Student: The target is a dodecin domain-containing protein from Gammaproteobacteria: MMSVSSVSNVSAASPVSFQDALQKGYARASQTLRGIETIEIVAERANVEAGEVKEYVVDLKIVFTLEK

The starting minibinder is: MEEREFRLRLVDEMLRIFADMEVRYAAGVRSVEFLDRSVDPDDPNIIRQRMRLRYADGRTEIVTATARLAPDGVSFDVDRVPEPN

A model of the two together, with the target as the first chain:
């Protein structure tokens, strides 16, 4: 049995919070990927307009395997 | 009123989220400890936070997050470059 690690890069956004953005990104990845090994936050952005955060964005690096 | 304070609070929140999510989702990371923070000597809108990651196997690693303050928001990148000798 052989395993191969692969990388998927995901960017997710939320008007609510960084946690919500990350949950959405993780949920999307979980729908299409199996064998998720690690999730790294590579960047975060808070887009501000009129003194308030309009959008929270996270960029994720997801490492997963194709093993059964 | 200075909007810098608001943006600095965003930086603090972004760092806390990074730490919490690394422990929750990253393989092998047990904790993240915040170390020193510095402001770039040439640009007061660039802030660097050093952190120590502790792994389940006993390894530790020092990483740097770079935050950039701008009128349209705050961004933050994580560099996992080993410290130079």
């Amino acid at each position: 049995m052989m395993s191969v690690s692969s990388v998927s890069n995901v960017s997710a956004a939320s008007p609510v919070s960084f946690q919500d953005a990350l949950q959405k990104g993780y949920a999307r990845a979980s729908q299409t990927l199996r064998g998720i090994e690690t999730i790294e936050i590579v960047a975060e952005r808070a887009n501000v307009e009129a003194g308030e955060v309009k959008e929270y964005v996270v960029d994720l690096k997801i490492v997963f395997t194709l093993e059964k | 009123m200075e909007e810098r304070e608001f943006r600095l609070r965003l930086v603090d929140e972004m760092l806390r989220i990074f730490a919490d999510m690394e422990v929750r989702y990253a393989a092998g990371v047990r904790s993240v400890e915040f170390l020193d923070r510095s402001v770039d000597p040439d640009d007061p809108n660039i802030i660097r936070q050093r952190m120590r990651l502790r792994y389940a196997d006993g390894r530790t690693e020092i990483v740097t997050a770079t935050a950039r303050l701008a009128p349209d928001g705050v961004s933050f990148d994580v560099d996992r470059v080993p410290e130079p000798n």

All structures and outcomes here are computed predictions, plausible but never checked by measurement.

What does Phe18Gln + Tyr25Phe do to the binder?

Tutor: It is predicted to be deleterious. In the starting design, our template, binder helix residue Phe18 rests on target Ile41, and Tyr25 on target Leu22 and Tyr26. The mutant cannot be placed reliably, so neither swap can be singled out.

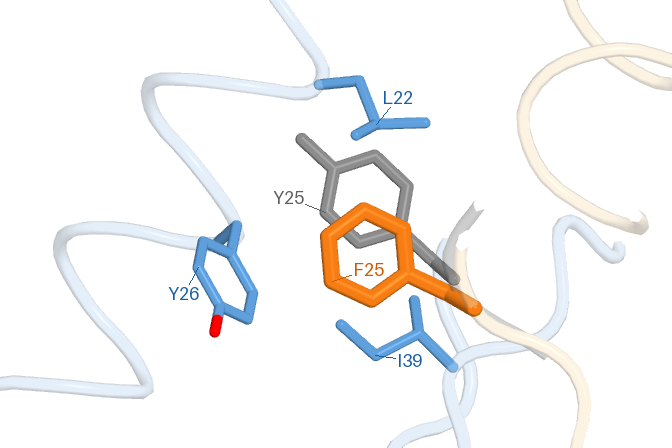
Tyr25Phe is overlaid on the template's pose near target Leu22, Tyr26 and Ile39, with the old side chain gray, the new orange and the target blue. In every panel, a dashed line is a polar contact in that particular model; a bond that most other predictions lack is treated as absent in the text.

Student: What about Glu22Tyr + Ala26Met?

Tutor: The pair is predicted to be neutral, so the template stays. Binder position 22 trades a hydrogen bond to target Ile41's backbone for packing against Glu40 and Ile41, while loop residue Met26 reaches target Glu40. The packing may offset the lost bond.

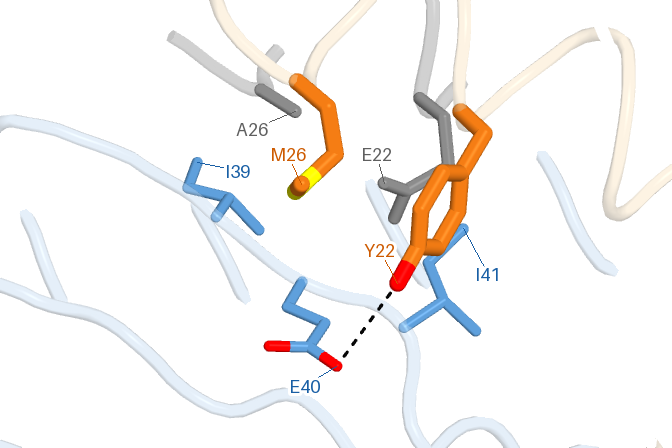
Glu22Tyr + Ala26Met is shown with target Ile39, Glu40 and Ile41.

Student: And Ile17Ala?

Tutor: This mutant scores above the template and replaces it. Alanine keeps contact with target Phe18 but releases target Gln19, which now hydrogen-bonds to binder Asp20. Binder Leu10 gains target Ala46, and binder Met21 gains target Phe18. A smaller side chain may let the helix settle closer.

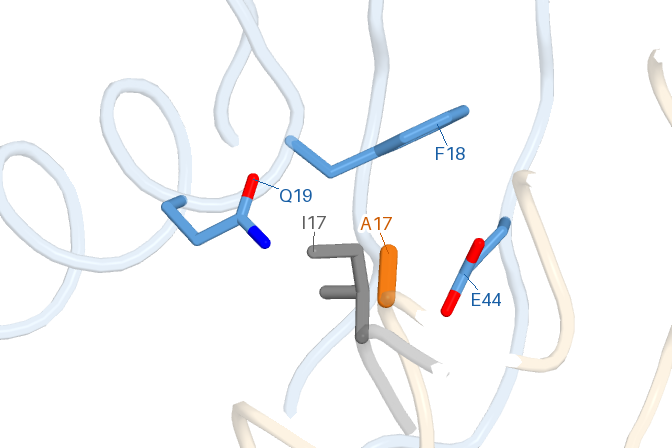
Ile17Ala appears beside target Phe18, Gln19 and Glu44.

Student: How does Phe76Ile + Val78Tyr fare?

Tutor: It is far more likely to bind, by the model, and becomes the template. Both positions lie on the binder strand that pairs with a target strand, and both keep their backbone hydrogen bonds. Position 76 stops packing against target Glu44, and binder Phe18 loses a backbone hydrogen bond to it. Tyr78, however, extends from target Val42 across Ala43 and Glu44, hydrogen-bonding to the glutamate. A ring with a polar tip plausibly suits this partly charged surface, though the swaps share the credit.

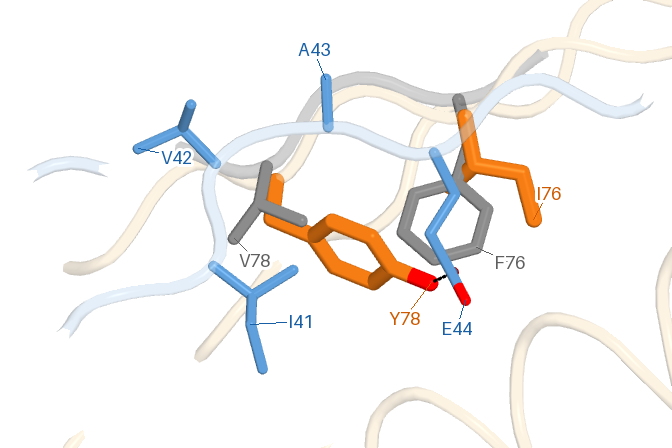
Phe76Ile + Val78Tyr is drawn with target Ile41, Val42, Ala43 and Glu44.

Student: What happens with Leu10Lys + Asp20Pro?

Tutor: It is computed to be strongly unfavorable, with no dependable placement. Binder Leu10 sits against target Ala46 and Val53, a nonpolar patch that probably resists a charge. Proline cannot make Asp20's hydrogen bond to target Gln19 and may also distort the helix.

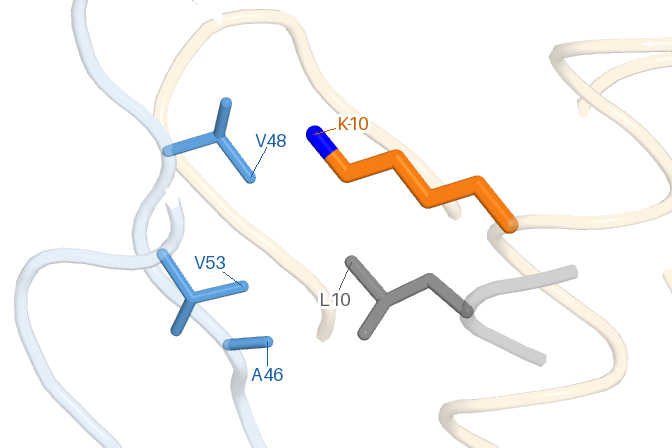
Leu10Lys is overlaid on the template's pose near target Ala46, Val48 and Val53.

Student: And Phe18Asn + Glu22Tyr?

Tutor: That scores far below the template. Both positions now only graze target Ile41, the hydrogen bond to its backbone disappears, and binder Met14, Met21 and Tyr78 lose some packing. Since Glu22Tyr is tolerated in an earlier pair, losing the binder's Phe18 ring seems the likelier cause.

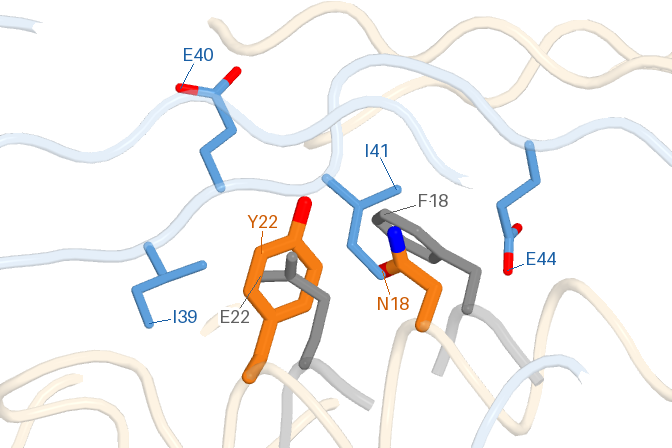
Phe18Asn + Glu22Tyr appears with target Ile39, Glu40, Ile41 and Glu44.

Student: What does Asp77Glu do?

Tutor: It scores level with the template and is not kept. Either acid on this binder strand only skims target Val42 and Ala43, so the extra length seems unimportant.

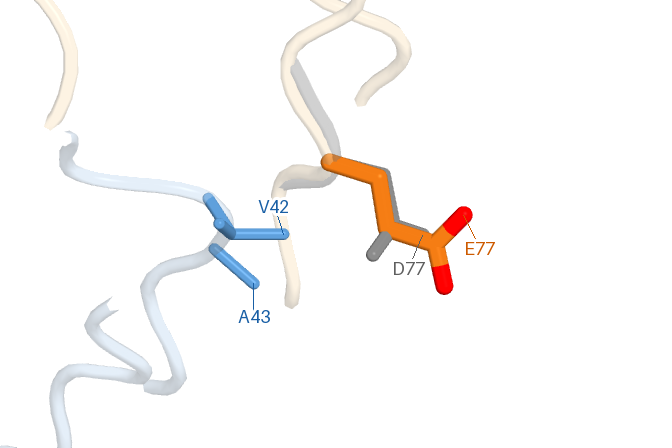
Asp77Glu is shown beside target Val42 and Ala43.

Student: And Ile76Ala + Asp77Glu?

Tutor: By the model, this mutant is less likely to bind. Asp77Glu alone is neutral, which points to Ile76Ala. The backbone bond to target Glu44 survives, but binder Met14 leaves target Ala46, and binder Tyr25 loses a hydrogen bond to target Gln23. Isoleucine's bulk may support the interface indirectly.

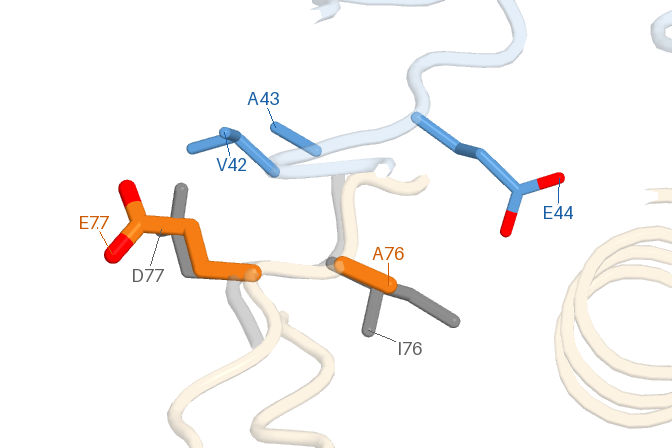
Ile76Ala + Asp77Glu is drawn with target Val42, Ala43 and Glu44.

Student: How about Phe6Ile + Met14Tyr?

Tutor: The pair is predicted to be highly deleterious, and its position on the target is uncertain. In the template's helix, Phe6 covers target Val48 and Gly51, while Met14 nestles among target Phe18, Glu44, Arg45 and Ala46. Isoleucine may lack the reach, or tyrosine the flexibility, that these spots need.

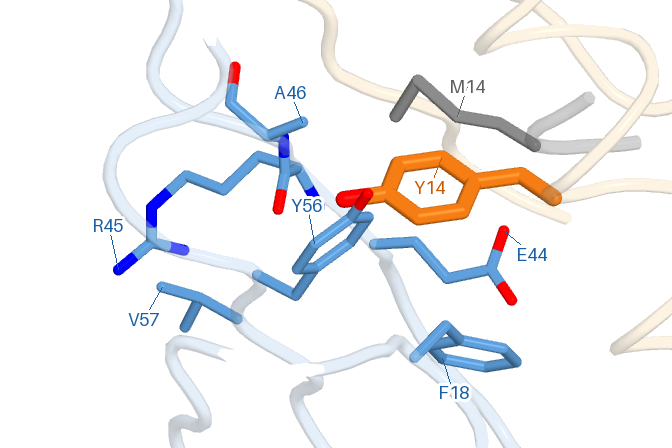
Met14Tyr appears among target Phe18, Glu44, Arg45, Ala46, Tyr56 and Val57.

Student: What comes of Met21Val + Val74Tyr?

Tutor: It scores far below the template. Binder Met21 spans target Phe18, Gln19, Leu22 and Ile41, whereas valine reaches only Leu22 and Ile41. Binder Glu22 also stops packing against that isoleucine. On the binder strand, Tyr74 keeps the backbone bond to target Ala46 and adds contact with Val48. The shortened side chain at 21 is a plausible cause, but is not tested alone.

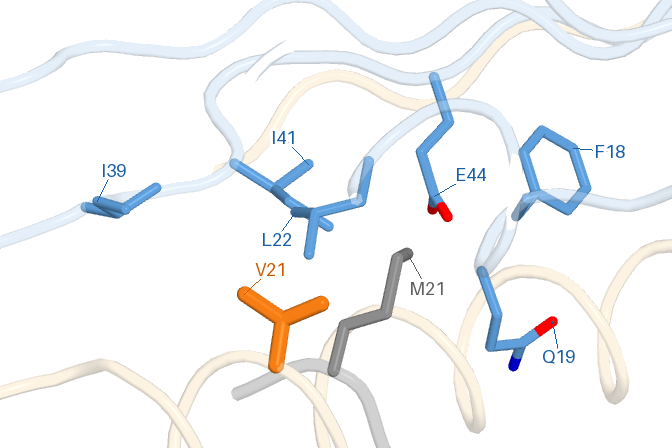
Met21Val is shown with target Phe18, Gln19, Leu22 and Ile41.

Student: And Met21Asp + Arg80Met?

Tutor: The model finds this mutant far less likely to bind and gives no trustworthy arrangement. Aspartate would bring a charge into a largely hydrophobic patch. Methionine cannot reproduce binder Arg80's salt bridge to target Glu40 or its hydrogen bond to target Ile41's backbone. Either could be costly.

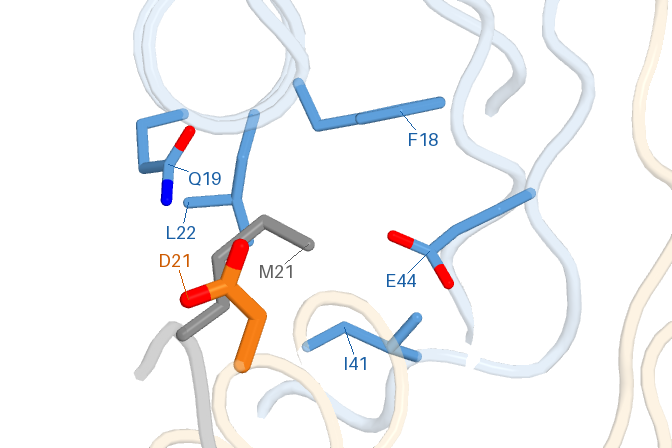
Met21Asp is overlaid on the template's pose near target Phe18, Gln19, Leu22 and Ile41.

Student: What about Tyr25Phe + Ala26Met?

Tutor: The computed effect is neutral, leaving the template unchanged. Binder Phe25 keeps target Leu22 but loses Gln23, and binder Glu22 lets go of target Ile41. Met26 now leans on target Ile39, perhaps compensating. This tolerance hints that Phe18Gln is the costlier swap in the first mutant.

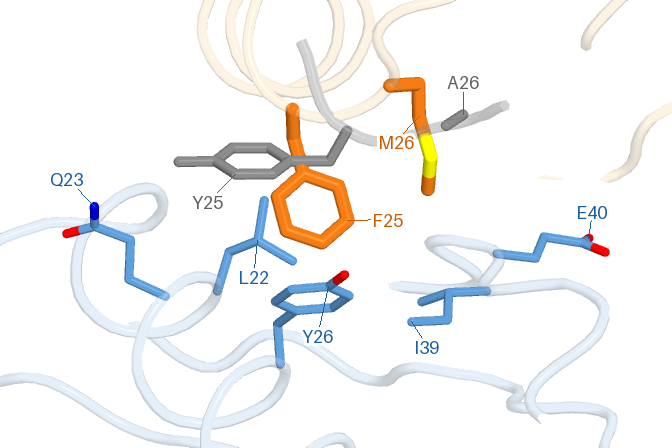
Tyr25Phe + Ala26Met appears with target Leu22, Gln23, Tyr26, Ile39 and Glu40.

Student: How does Gly73Ile compare?

Tutor: It is about as likely to bind, by the model, and is not carried forward. The binder's glycine hardly meets target Ala46 and Val48. Isoleucine reaches target Arg45, but that contact brings no evident benefit.

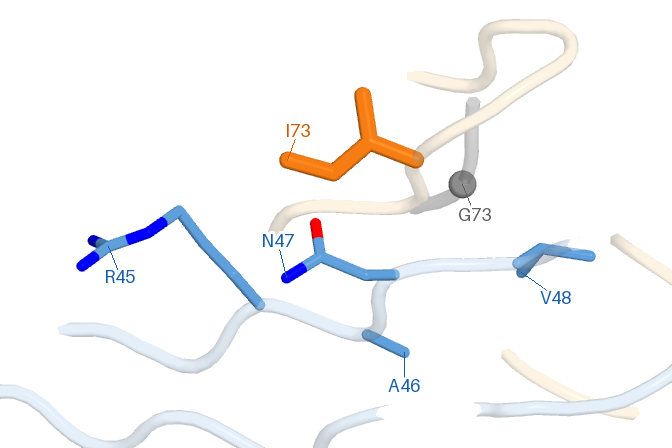
Gly73Ile is drawn beside target Arg45, Ala46, Asn47 and Val48.

Student: And Glu22Thr + Ala26Gln?

Tutor: This is predicted to be beneficial and becomes the template. Thr22 gives up the hydrogen bond and most contact with target Ile41, while Gln26 lies against target Glu40. Binder Tyr25 exchanges its bond to target Gln23 for packing against Ile39, and binder Ala27 gains packing and a backbone hydrogen bond with target Thr38. The loop seems to fit the target strand more closely, though neither swap is isolated.

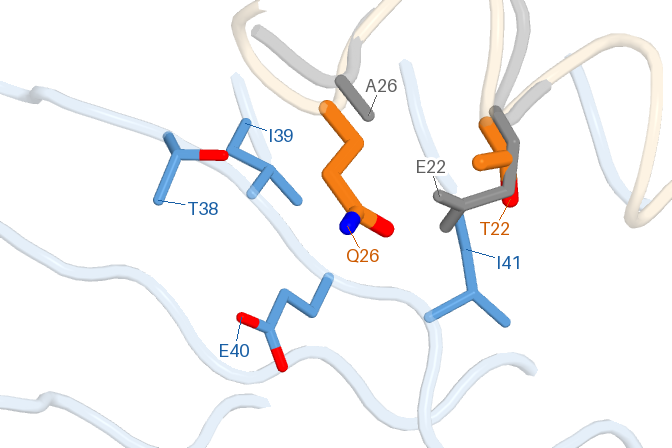
Glu22Thr + Ala26Gln is shown with target Thr38, Ile39, Glu40 and Ile41.

Student: What does Met14Tyr + Tyr25Ile do?

Tutor: It is computed to be very unfavorable. Tyr14 keeps methionine's partners and adds target Tyr56, while Ile25 stays on target Ile39 but trades Leu22 for Ile41. Meanwhile, binder Leu10 loses target Ala46, and binder Met21 loses target Phe18 and Ile41. Both mutants carrying Met14Tyr fare badly, so its ring may wedge the helix away, although each has another swap.

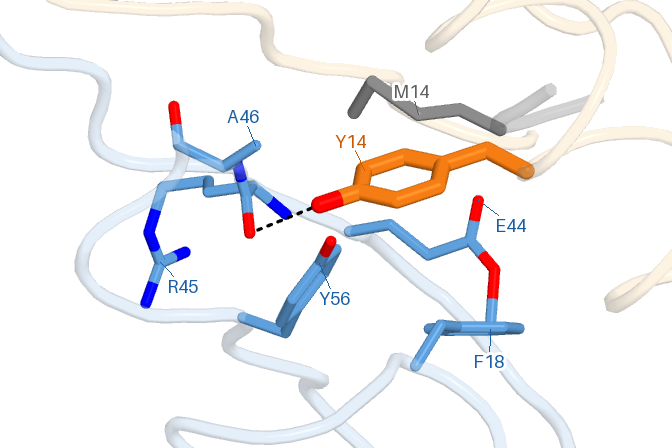
Met14Tyr appears with target Phe18, Glu44, Arg45, Ala46 and Tyr56.

Student: And Ala17Thr?

Tutor: The swap is predicted to be neutral, so alanine stays. Both residues touch target Phe18. There appears to be room for threonine, while the larger isoleucine fits less well.

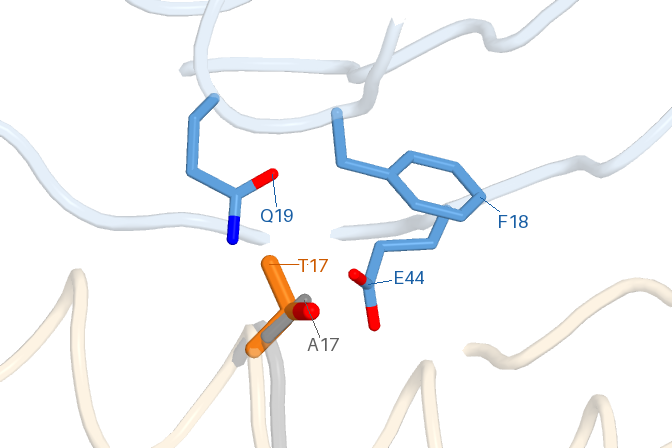
Ala17Thr is drawn near target Phe18, Gln19 and Glu44.

Student: Which design comes out best overall?

Tutor: The one carrying Ile17Ala + Glu22Thr + Ala26Gln + Phe76Ile + Val78Tyr. It scores far above the start, with a confidently predicted interface: MEEREFRLRLVDEMLRAFADMTVRYQAGVRSVEFLDRSVDPDDPNIIRQRMRLRYADGRTEIVTATARLAPDGVSIDYDRVPEPN

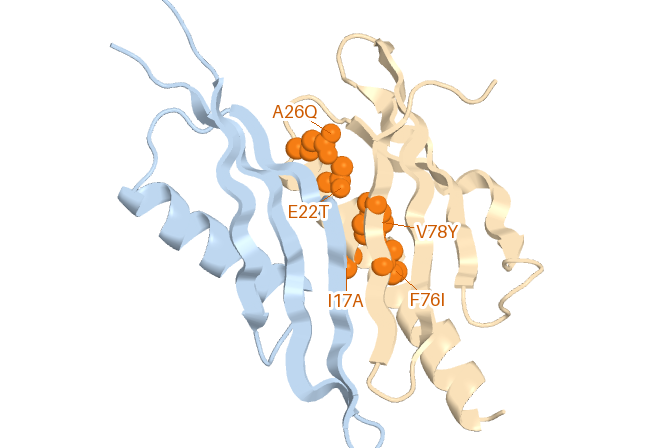
The final complex shows the target in pale blue and the binder in pale orange, with side chains that differ from the start as orange spheres.

Student: So what does this target want from a binder?

Tutor: The predictions favor a paired strand beside a hydrophobic helix face. Binder positions 72, 74, 76 and 78 make backbone bonds to target Val48, Ala46, Glu44 and Val42. Along that strand, Ile76 with Tyr78 is preferred, and Arg80 complements target Glu40.

On the binder helix, they favor aromatic Phe6 and Phe18, nonpolar Leu10, flexible methionines at 14 and 21, a small residue at 17 and a ring at 25. Thr22 with Gln26 suits the stretch around target Thr38 to Glu40.

They disfavor charges at binder positions 10 or 21, polar residues at 18, proline within the helix, tyrosine at 14, and small side chains at 21 or 76. Most of these warnings come from paired swaps, so the blame on any one position is an inference.